# Nanobody swaps against a thiamine diphosphokinase

This site on a bacterial thiamine diphosphokinase (Terrabacteria group) posed a mixed chemical problem. Hydrophobic side chains on its strands and a helix sat beside acidic and basic ones, so a nanobody had to cover a greasy surface without stranding nearby charges. All structures and binding outcomes here were computed, and none was measured.

Target: MIIKIVCNGEDSFSKLYSHDDNEFIIGVDGGCKVLIDNNVDIDLAMGDFDSFPLEEARKYTKHILVLRKDKDKSDLDMVLDQVHTLYDVTKIIIYNATGGRLDHYHGIINALCKEEKYPIEVVNATNYITTFYGEKEFVNDGYKYFSFFALEDNTIITIVDFKYQIQSHTLNRFDNLCLSNELENKGVVRTNKKIIMYKSK

Starting nanobody: QVQLVESGGGLVQAGGSLRLSCAASGSIRSIIEYGWYRQAPGKERELVAAILSGFGSTYYADSVKGRFTISRDNAKNTVYLQMNSLKPEDTAVYYCAAGRRSYRPDYWGQGTQVTVSS

Predicted structure:
């Protein structure tokens, strides 16, 4: 099952969304309005409903979880905690979560990087962010820049058929060596440990 | 291919209680919502209660709030409807339903009769 979480940040949902038969759609606060405006059915509405009325959400879905304010967690953290109760999640896609406060962005990256059960994809109009390990093939899919960062020291990375190539290089945490690579046609990245990957326009 | 088998229907006096069971089998890993619907003679089938399999979110129709409780036993793949303070207007055939989405059922049971006598 693919979990699709729609937040109320900078809107790019209509440009990025495509239907999947095995999708489950979560609207978070004003993210519910984004879904309604795009005629996408809401499987579950979550949030504190300060900026988007609870009574309006009830018109479009029968499943609502009201999240209590938590000093130690963001709204997105609480939503991701709820998703951990599911048995058959293959990945999470998060829409409209970026474009605001940068400290919230840092929290999103922490959540993406710490997840061990399934990949998390964070998307906006100009970026695609995820983690992987092992071998991944890349194609020219309209992104200009490809960036890779180690999540732990002694990560071995190989980059083939990109503009900048590397053979079995030791990449450490906070190394920027693999920032802003480019791809003309097809390429491959191999790692021995999980890394974070950005595609940017 | 999901199969749903209801049980626990019967005759009960007004103010009494009854527990319905729905055993789910087959390709149930794709099911995200279970529901109980009811249909009285000459009326349309109506949603009574629903539960999301993974989030613990429940829904109740206004006519049954505070009297009925939906629950799920994941180990047994069984959904329950606890019906308390039963009224004659609760008399209906009760159907278990299951869906891959929360807003439409894909699979239905055959139904179980509940009759509440005054």
């Amino acid at each position: 099952m693919i979990i699709k979480i729609v937040c109320n940040g900078e809107d790019s949902f209509s440009k990025l969304y495509s239907h999947d038969d095995n999708e489950f759609i979560i609207g978070v606060d004003g993210g519910c309005k984004v879904l309604i405006d795009n005629n996408v059915d809401i499987d579950l509405a979550m949030g504190d409903f300060d900026s988007f009325p609870l009574e309006e959400a009830r018109k479009y879905t029968k499943h609502i979880l009201v999240l209590r304010k938590d000093k130690d967690k963001s709204d997105l953290d609480m939503v991701l905690d709820q998703v951990h109760t599911l048995y058959d999640v293959t990945k999470i896609i998060i829409y409209n979560a970026t474009g605001g406060r940068l400290d919230h962005y840092h929290g999103i990256i922490n959540a993406l990087c710490k997840e061990e059960k399934y990949p998390i994809e964070v998307v906006n109009a100009t970026n695609y962010i995820t983690t992987f390990y092992g071998e991944k093939e890349f194609v020219n899919d309209g992104y200009k820049y490809f960036s890779f960062f180690a999540l732990e020291d002694n990560t071995i990375i190989t980059i083939v058929d990109f503009k900048y190539q590397i053979q079995s290089h030791t990449l450490n945490r906070f190394d920027n060596l693999c920032l802003s690579n480019e791809l003309e046609n097809k390429g491959v990245v191999r790692t021995n440990k999980k890394i974070i990957m950005y595609k940017s326009k | 291919q999901v199969q749903l088998v209801e049980s626990g229907g019967g005759l009960v006096q007004a103010g009494g209680s009854l527990r319905l069971s729905c055993a789910a089998s087959g390709s149930i890993r794709s099911i995200i919502e279970y529901g109980w619907y009811r249909q009285a003679p000459g009326k349309e089938r109506e949603l009574v209660a629903a539960i999301l399999s993974g989030f613990g979110s429940t829904y109740y129709a206004d006519s049954v709030k505070g009297r009925f409780t939906i629950s799920r036993d994941n180990a047994k793949n069984t959904v329950y409807l606890q019906m308390n303070s039963l009224k004659p207007e609760d008399t209906a055939v009760y159907y278990c339903a299951a869906g891959r989405r929360s807003y439409r059922p894909d699979y239905w049971g055959q139904g179980t009769q509940v009759t509440v006598s005054s």

Numbering runs sequentially along each chain, without an antibody scheme. Each step was made on the current lead, initially the starting nanobody.

## Step 1: Ser102Arg

Ser102 in CDR3 hydrogen-bonded to the side chain and backbone of target Asp43 and, through its own backbone, to target Lys62. I'd call Ser102Arg a heavy loser for predicted binding, and it was dropped. No reliable pose emerged, perhaps because arginine was too bulky for such a close fit.

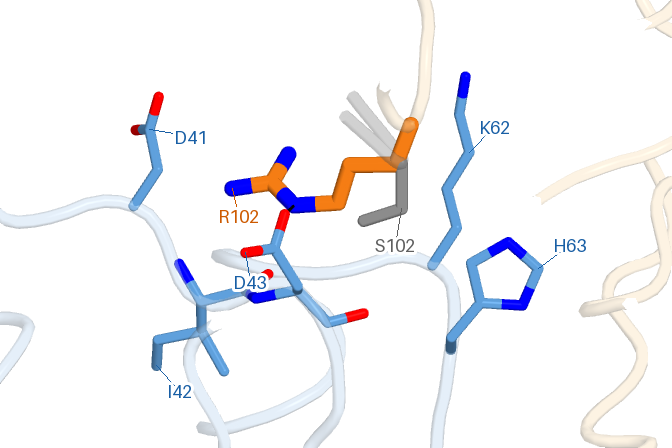
Ser102Arg near target Asp43 and Lys62, with the old side chain gray, the new one orange and target residues blue. Dashes in these pictures mark polar contacts in a single prediction; only those that persist from model to model count as bonds in the text.

## Step 2: Ile51Phe

Ile51 in CDR2 only grazed target His63. With phenylalanine, modelled binding improved, and this became the current lead.

Phe51 was just as peripheral, so the effect was probably indirect. Binder Leu52, Arg101 and Tyr103 gained contacts with target Phe24, Glu23 and Thr61, respectively. Binder Glu33 lost its salt bridge to target Lys62, and Ser102 lost some hydrogen bonds.

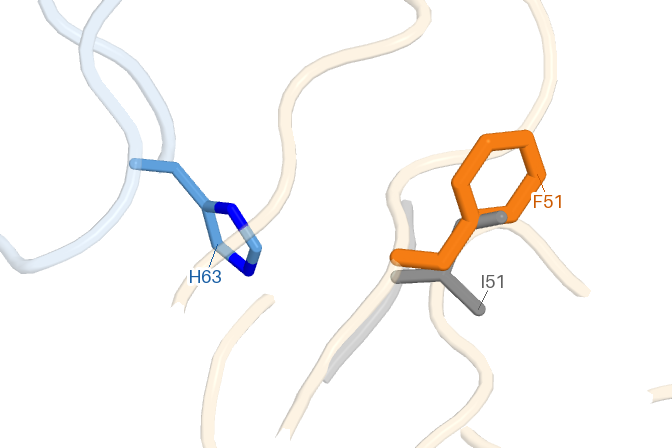
Ile51Phe beside target His63.

## Step 3: Leu52Phe

Leu52 in CDR2 nestled against target Phe24, Leu44 and His63. From what the model says, Leu52Phe likely diminished binding severely, so leucine stayed. The complex could not be placed with confidence, suggesting that a rigid ring did not fit the space.

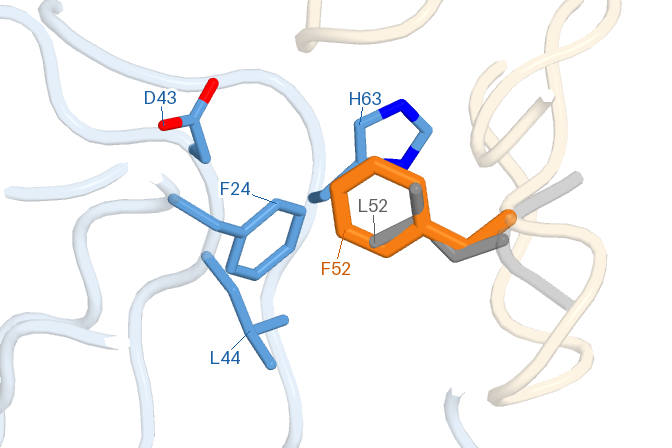
Leu52Phe among target Phe24, Leu44 and His63.

## Step 4: Arg29Gln

Arg29 in CDR1 leaned on target Tyr87. Introducing glutamine kept predicted affinity about level, and the lead was unchanged. Gln29 merely brushed target Tyr87 and Asp88, so arginine's contact seemed dispensable.

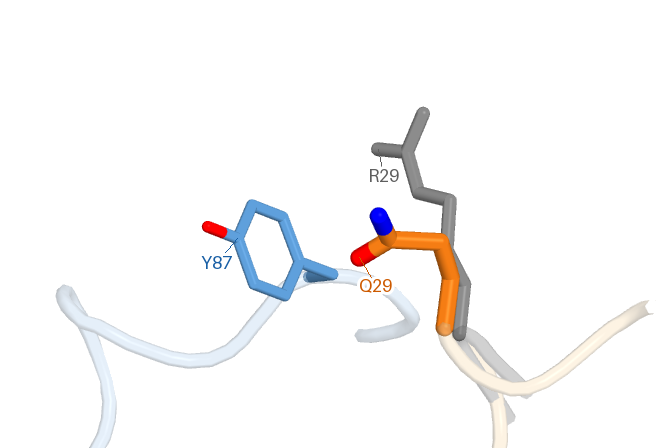
Arg29Gln beside target Tyr87.

## Step 5: Ile32Met

Ile32 in CDR1 lay against target Met1, Phe24 and Leu86. The Ile32Met variant was the stronger predicted binder and became the current lead. Methionine touched the same residues, but its longer, flexible chain may have followed their hydrophobic surface better.

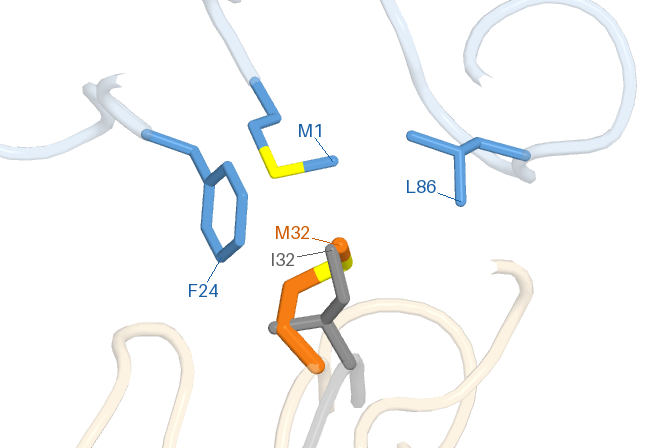
Ile32Met against target Met1, Phe24 and Leu86.

## Step 6: Glu33Asp

Glu33 in CDR1 hydrogen-bonded to target His63. When it was shortened to aspartate, computed affinity fell sharply, and the swap was discarded. There was no dependable pose to inspect. Since the charge was preserved, lost reach was a plausible cause.

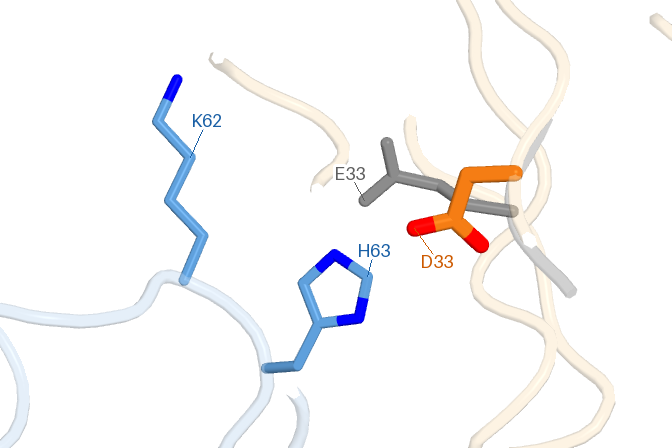
Glu33Asp near target Lys62 and His63.

## Step 7: Arg104Lys

Arg104 in CDR3 formed a salt bridge with target Asp41. I'd call Arg104Lys neutral for predicted binding, and arginine stayed. Lysine found no lasting partner, which suggested that the bridge had been worth little.

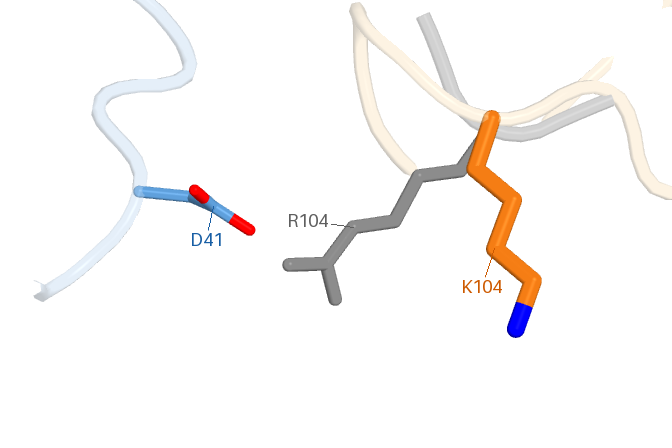
Arg104Lys near target Asp41.

## Step 8: Ser53Thr

Ser53 in CDR2 made only glancing contact with target Leu86. With threonine, modelled binding held steady, and the lead stood. The contact remained faint, so the added methyl probably had little to bury against.

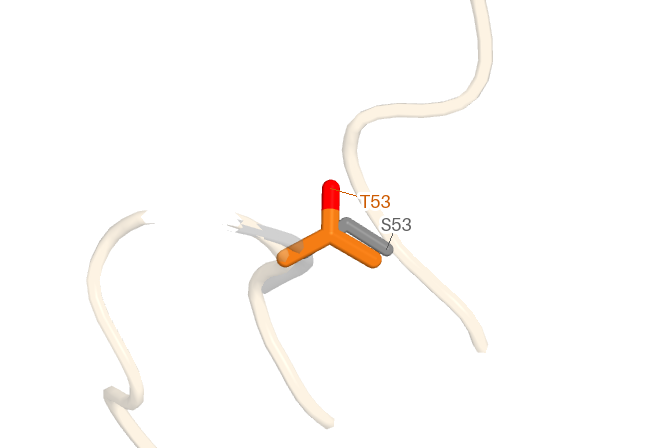
Ser53Thr, with no target residue close enough to draw.

## Step 9: Tyr59Thr

Tyr59 in CDR2 rested on target Lys62. According to the model, Tyr59Thr likely had no real effect on binding, and it was not kept. Threonine still reached the lysine, so the ring appeared unnecessary.

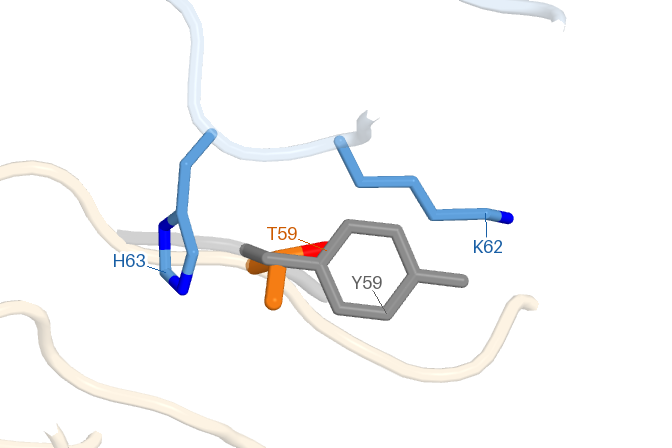
Tyr59Thr near target Lys62 and His63.

## Step 10: Glu33Tyr

Glu33 still held its hydrogen bond to target His63. Introducing tyrosine lowered predicted affinity greatly, so glutamate stayed. Tyr33 hardly met the histidine, and binder framework residue Leu47 lost contact with target Lys62. The bulky ring apparently could not reproduce glutamate's bonding geometry.

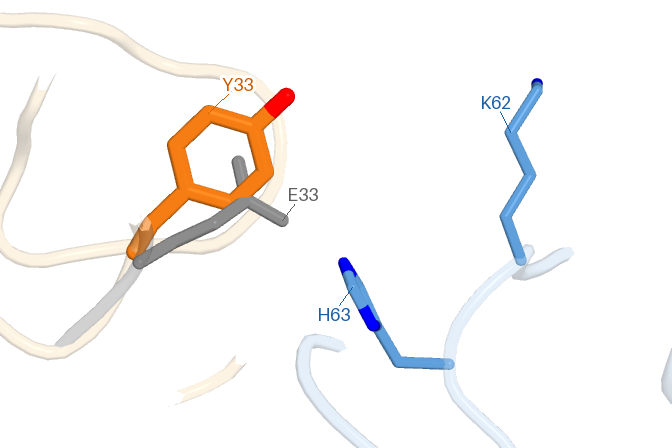
Glu33Tyr near target Lys62 and His63.

## Step 11: Glu33Thr

Here the same partner of target His63 became threonine. This variant was the weaker predicted binder and was set aside.

The hydrogen bond vanished, as did contacts from binder Tyr103 to target Lys62 and binder Arg104 to target Asp41. Taken together, the replacements suggested that position 33 needed glutamate's combination of length and carboxylate.

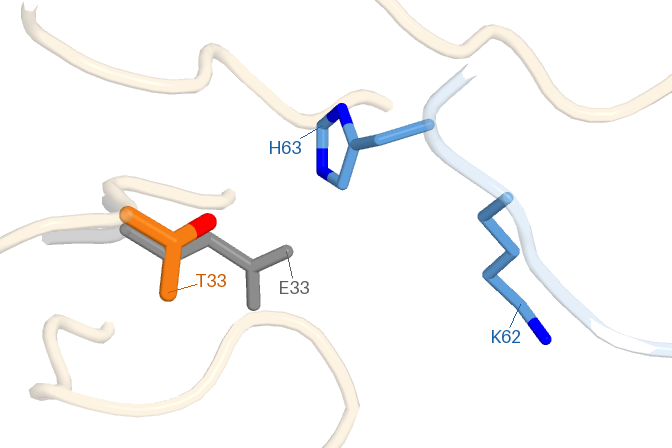
Glu33Thr near target Lys62 and His63.

## Step 12: Phe51Ile and Tyr103Thr

Phe51 skimmed target His63, while Tyr103 in CDR3 lay on target Lys62. With position 51 reverted and threonine at 103, computed affinity rose, giving a new current lead.

Ile51 remained marginal, and Thr103 settled against target Asp41. Binder Arg101 gained a hydrogen bond to that aspartate's backbone, and Ser102 recovered its lost bonds to target Asp43 and Lys62. Binder Phe55 let go of target Met46, and Arg104 lost its salt bridge. A smaller residue may have let CDR3 seat better, but neither swap was tested alone on this lead.

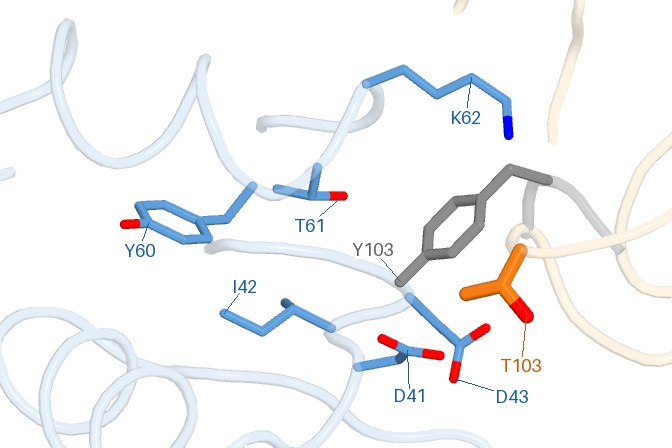
Tyr103Thr near target Asp41, Asp43 and Lys62.

## Step 13: Thr103Lys

Thr103 sat against target Asp41. I'd call Thr103Lys a loser for predicted binding, and threonine stayed. Lysine did form a salt bridge with Asp41, but binder Ser57 lost contact with target Leu65. An exposed ion pair may not have repaid the cost of accommodating a long side chain.

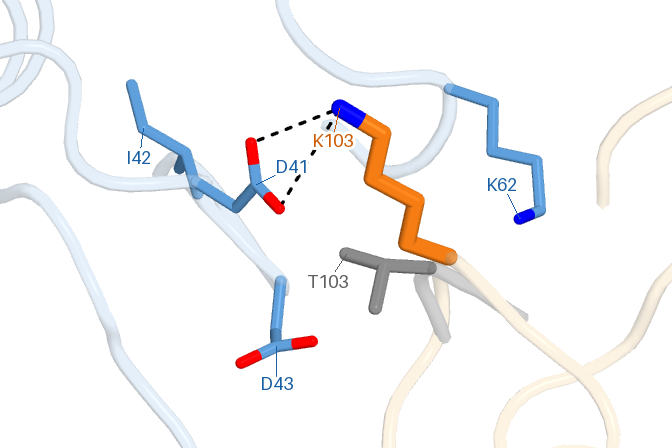
Thr103Lys near target Asp41 and Asp43.

## Step 14: Arg29His and Ser102Arg

Arg29 now only brushed target Tyr87 and Asp88, while Ser102 bonded to target Asp43 and Lys62. With both swaps, modelled binding deteriorated badly, and neither was kept.

His29 leaned on Tyr87. Arg102 made a salt bridge with Asp43 but gave up serine's hydrogen bonds to it, and neighboring Arg101 and Thr103 lost their contacts with target Asp41. Given step 1, Ser102Arg was the likelier cause.

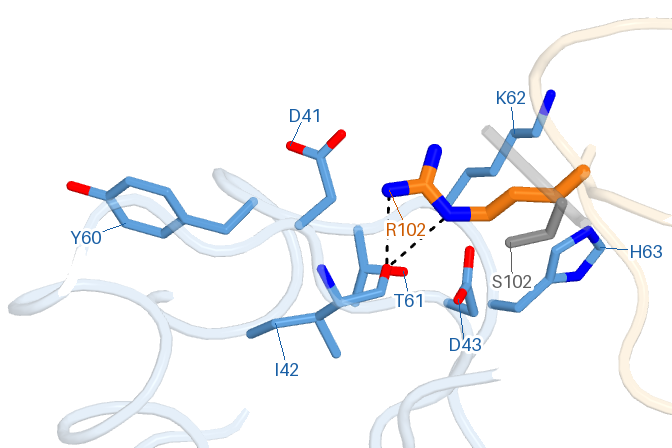
Ser102Arg near target Ile42, Asp43, Lys62 and His63.

## Step 15: Ser57Ala and Arg100Trp

Ser57 in CDR2 hydrogen-bonded to target His63 and touched target Leu65, while Arg100 in CDR3 grazed target Met1 and Phe24. By the model's account, the pair likely diminished binding, so the lead stood.

Alanine kept the packing but lacked the hydroxyl for the bond, and tryptophan made only faint contacts. The missing bond could explain the loss, though the swaps were not separated.

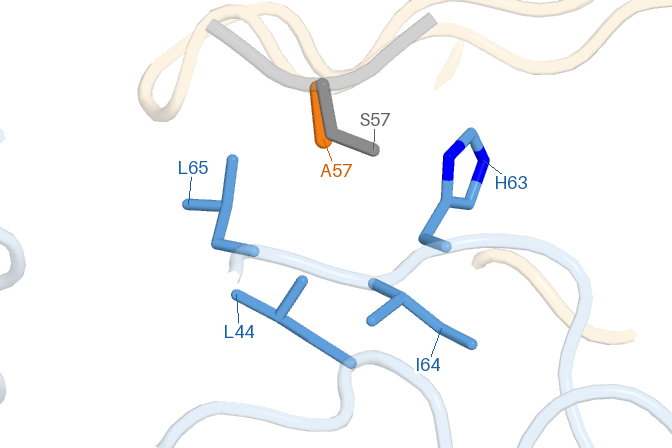
Ser57Ala near target His63 and Leu65.

## Step 16: Arg101Asn and Thr103Asp

Arg101 in CDR3 formed salt bridges with target Glu23 and Asp43 and bonded to the backbone of target Asp41, which Thr103 also touched. Introducing both swaps lowered predicted affinity steeply, and they were dropped.

Asn101 scarcely reached the target, and Asp103 put a negative charge beside Asp41. Lost attraction and new repulsion could each have hurt on this acidic patch.

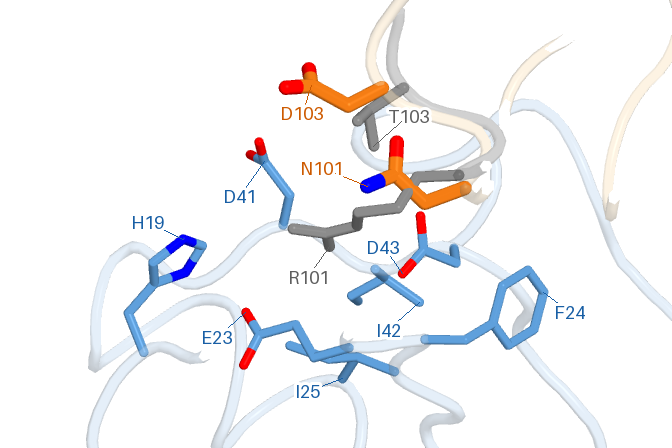
Arg101Asn and Thr103Asp facing target Glu23, Asp41 and Asp43.

## Step 17: Arg29Phe and Gly54Val

Arg29 lightly touched target Tyr87 and Asp88, and Gly54 in CDR2 grazed target Leu86. The double variant was by far the weaker predicted binder and was discarded.

The pose shifted, and neither new residue held a contact. Binder Phe55 came off target Phe24 and Ile26, and Ser57 came off target Leu65. Valine may have distorted a turn that needed glycine, but Phe29 could not be ruled out.

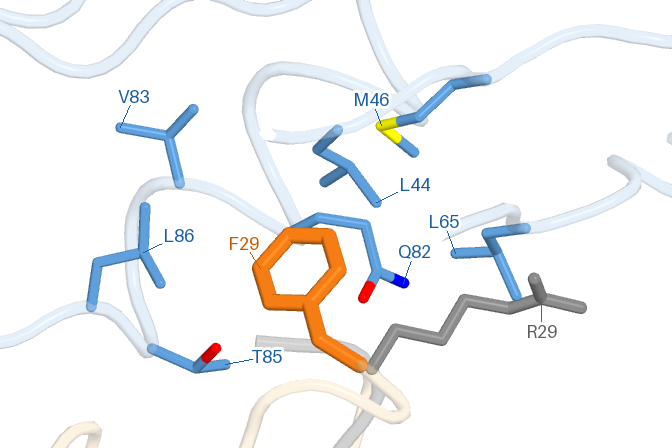
Arg29Phe, with the old binder laid onto the new pose and target Gln82, Val83 and Leu86 among the residues drawn.

## Step 18: Thr58Asn

Thr58 in CDR2 was at the fringe of target His63. When it became asparagine, computed affinity held steady, and the lead was retained. Asn58 was equally remote, probably leaving little to gain or lose.

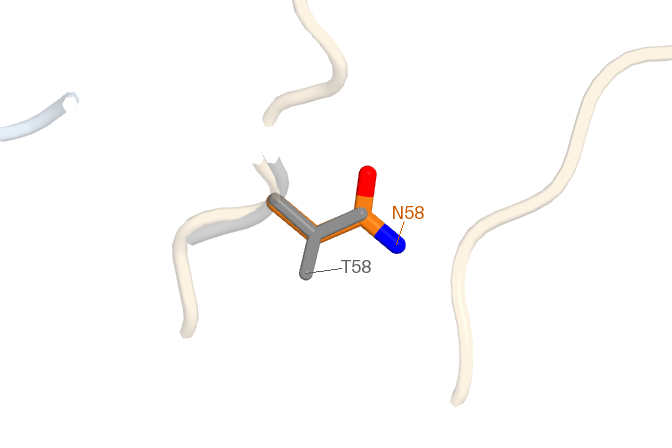
Thr58Asn, with no target residue close enough to draw.

## The final design and what the target wants

The best design came from step 12 and differed from the start only by Ile32Met and Tyr103Thr. It was predicted to bind far better, with a confidently modelled interface.

Final nanobody: QVQLVESGGGLVQAGGSLRLSCAASGSIRSIMEYGWYRQAPGKERELVAAILSGFGSTYYADSVKGRFTISRDNAKNTVYLQMNSLKPEDTAVYYCAAGRRSTRPDYWGQGTQVTVSS

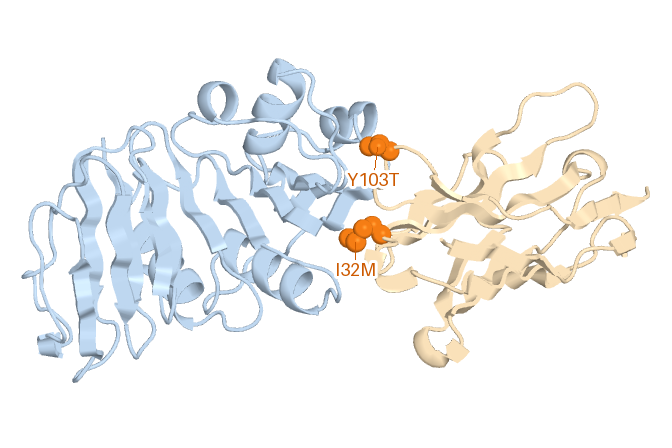
The final complex, with the target pale blue, the binder pale orange and the side chains changed from the start as orange spheres.

On the hydrophobic patch, the predictions favored flexible Met32 and aliphatic Leu52 around target Phe24. Binder Phe55, never swapped, covered target Phe24, Ile26, Leu44, Gln82, Val83 and Leu86. At target His63 and Lys62, they favored full-length Glu33, which regained its salt bridge in the final model, and more tentatively the hydroxyl of Ser57. Against target Glu23, Asp41 and Asp43, they favored positive Arg101 followed by small, polar Ser102 and Thr103.

The predictions argued against extra bulk at binder positions 52 and 102, against replacing Glu33 and, less certainly, against changing Gly54 or putting an acid at 103. Positions 29, 53, 58, 59 and 104 each tolerated a swap without gain. New salt bridges at 102 and 103 came with weaker predicted binding, so close fit and intact hydrogen bonds appeared to matter more than added charge.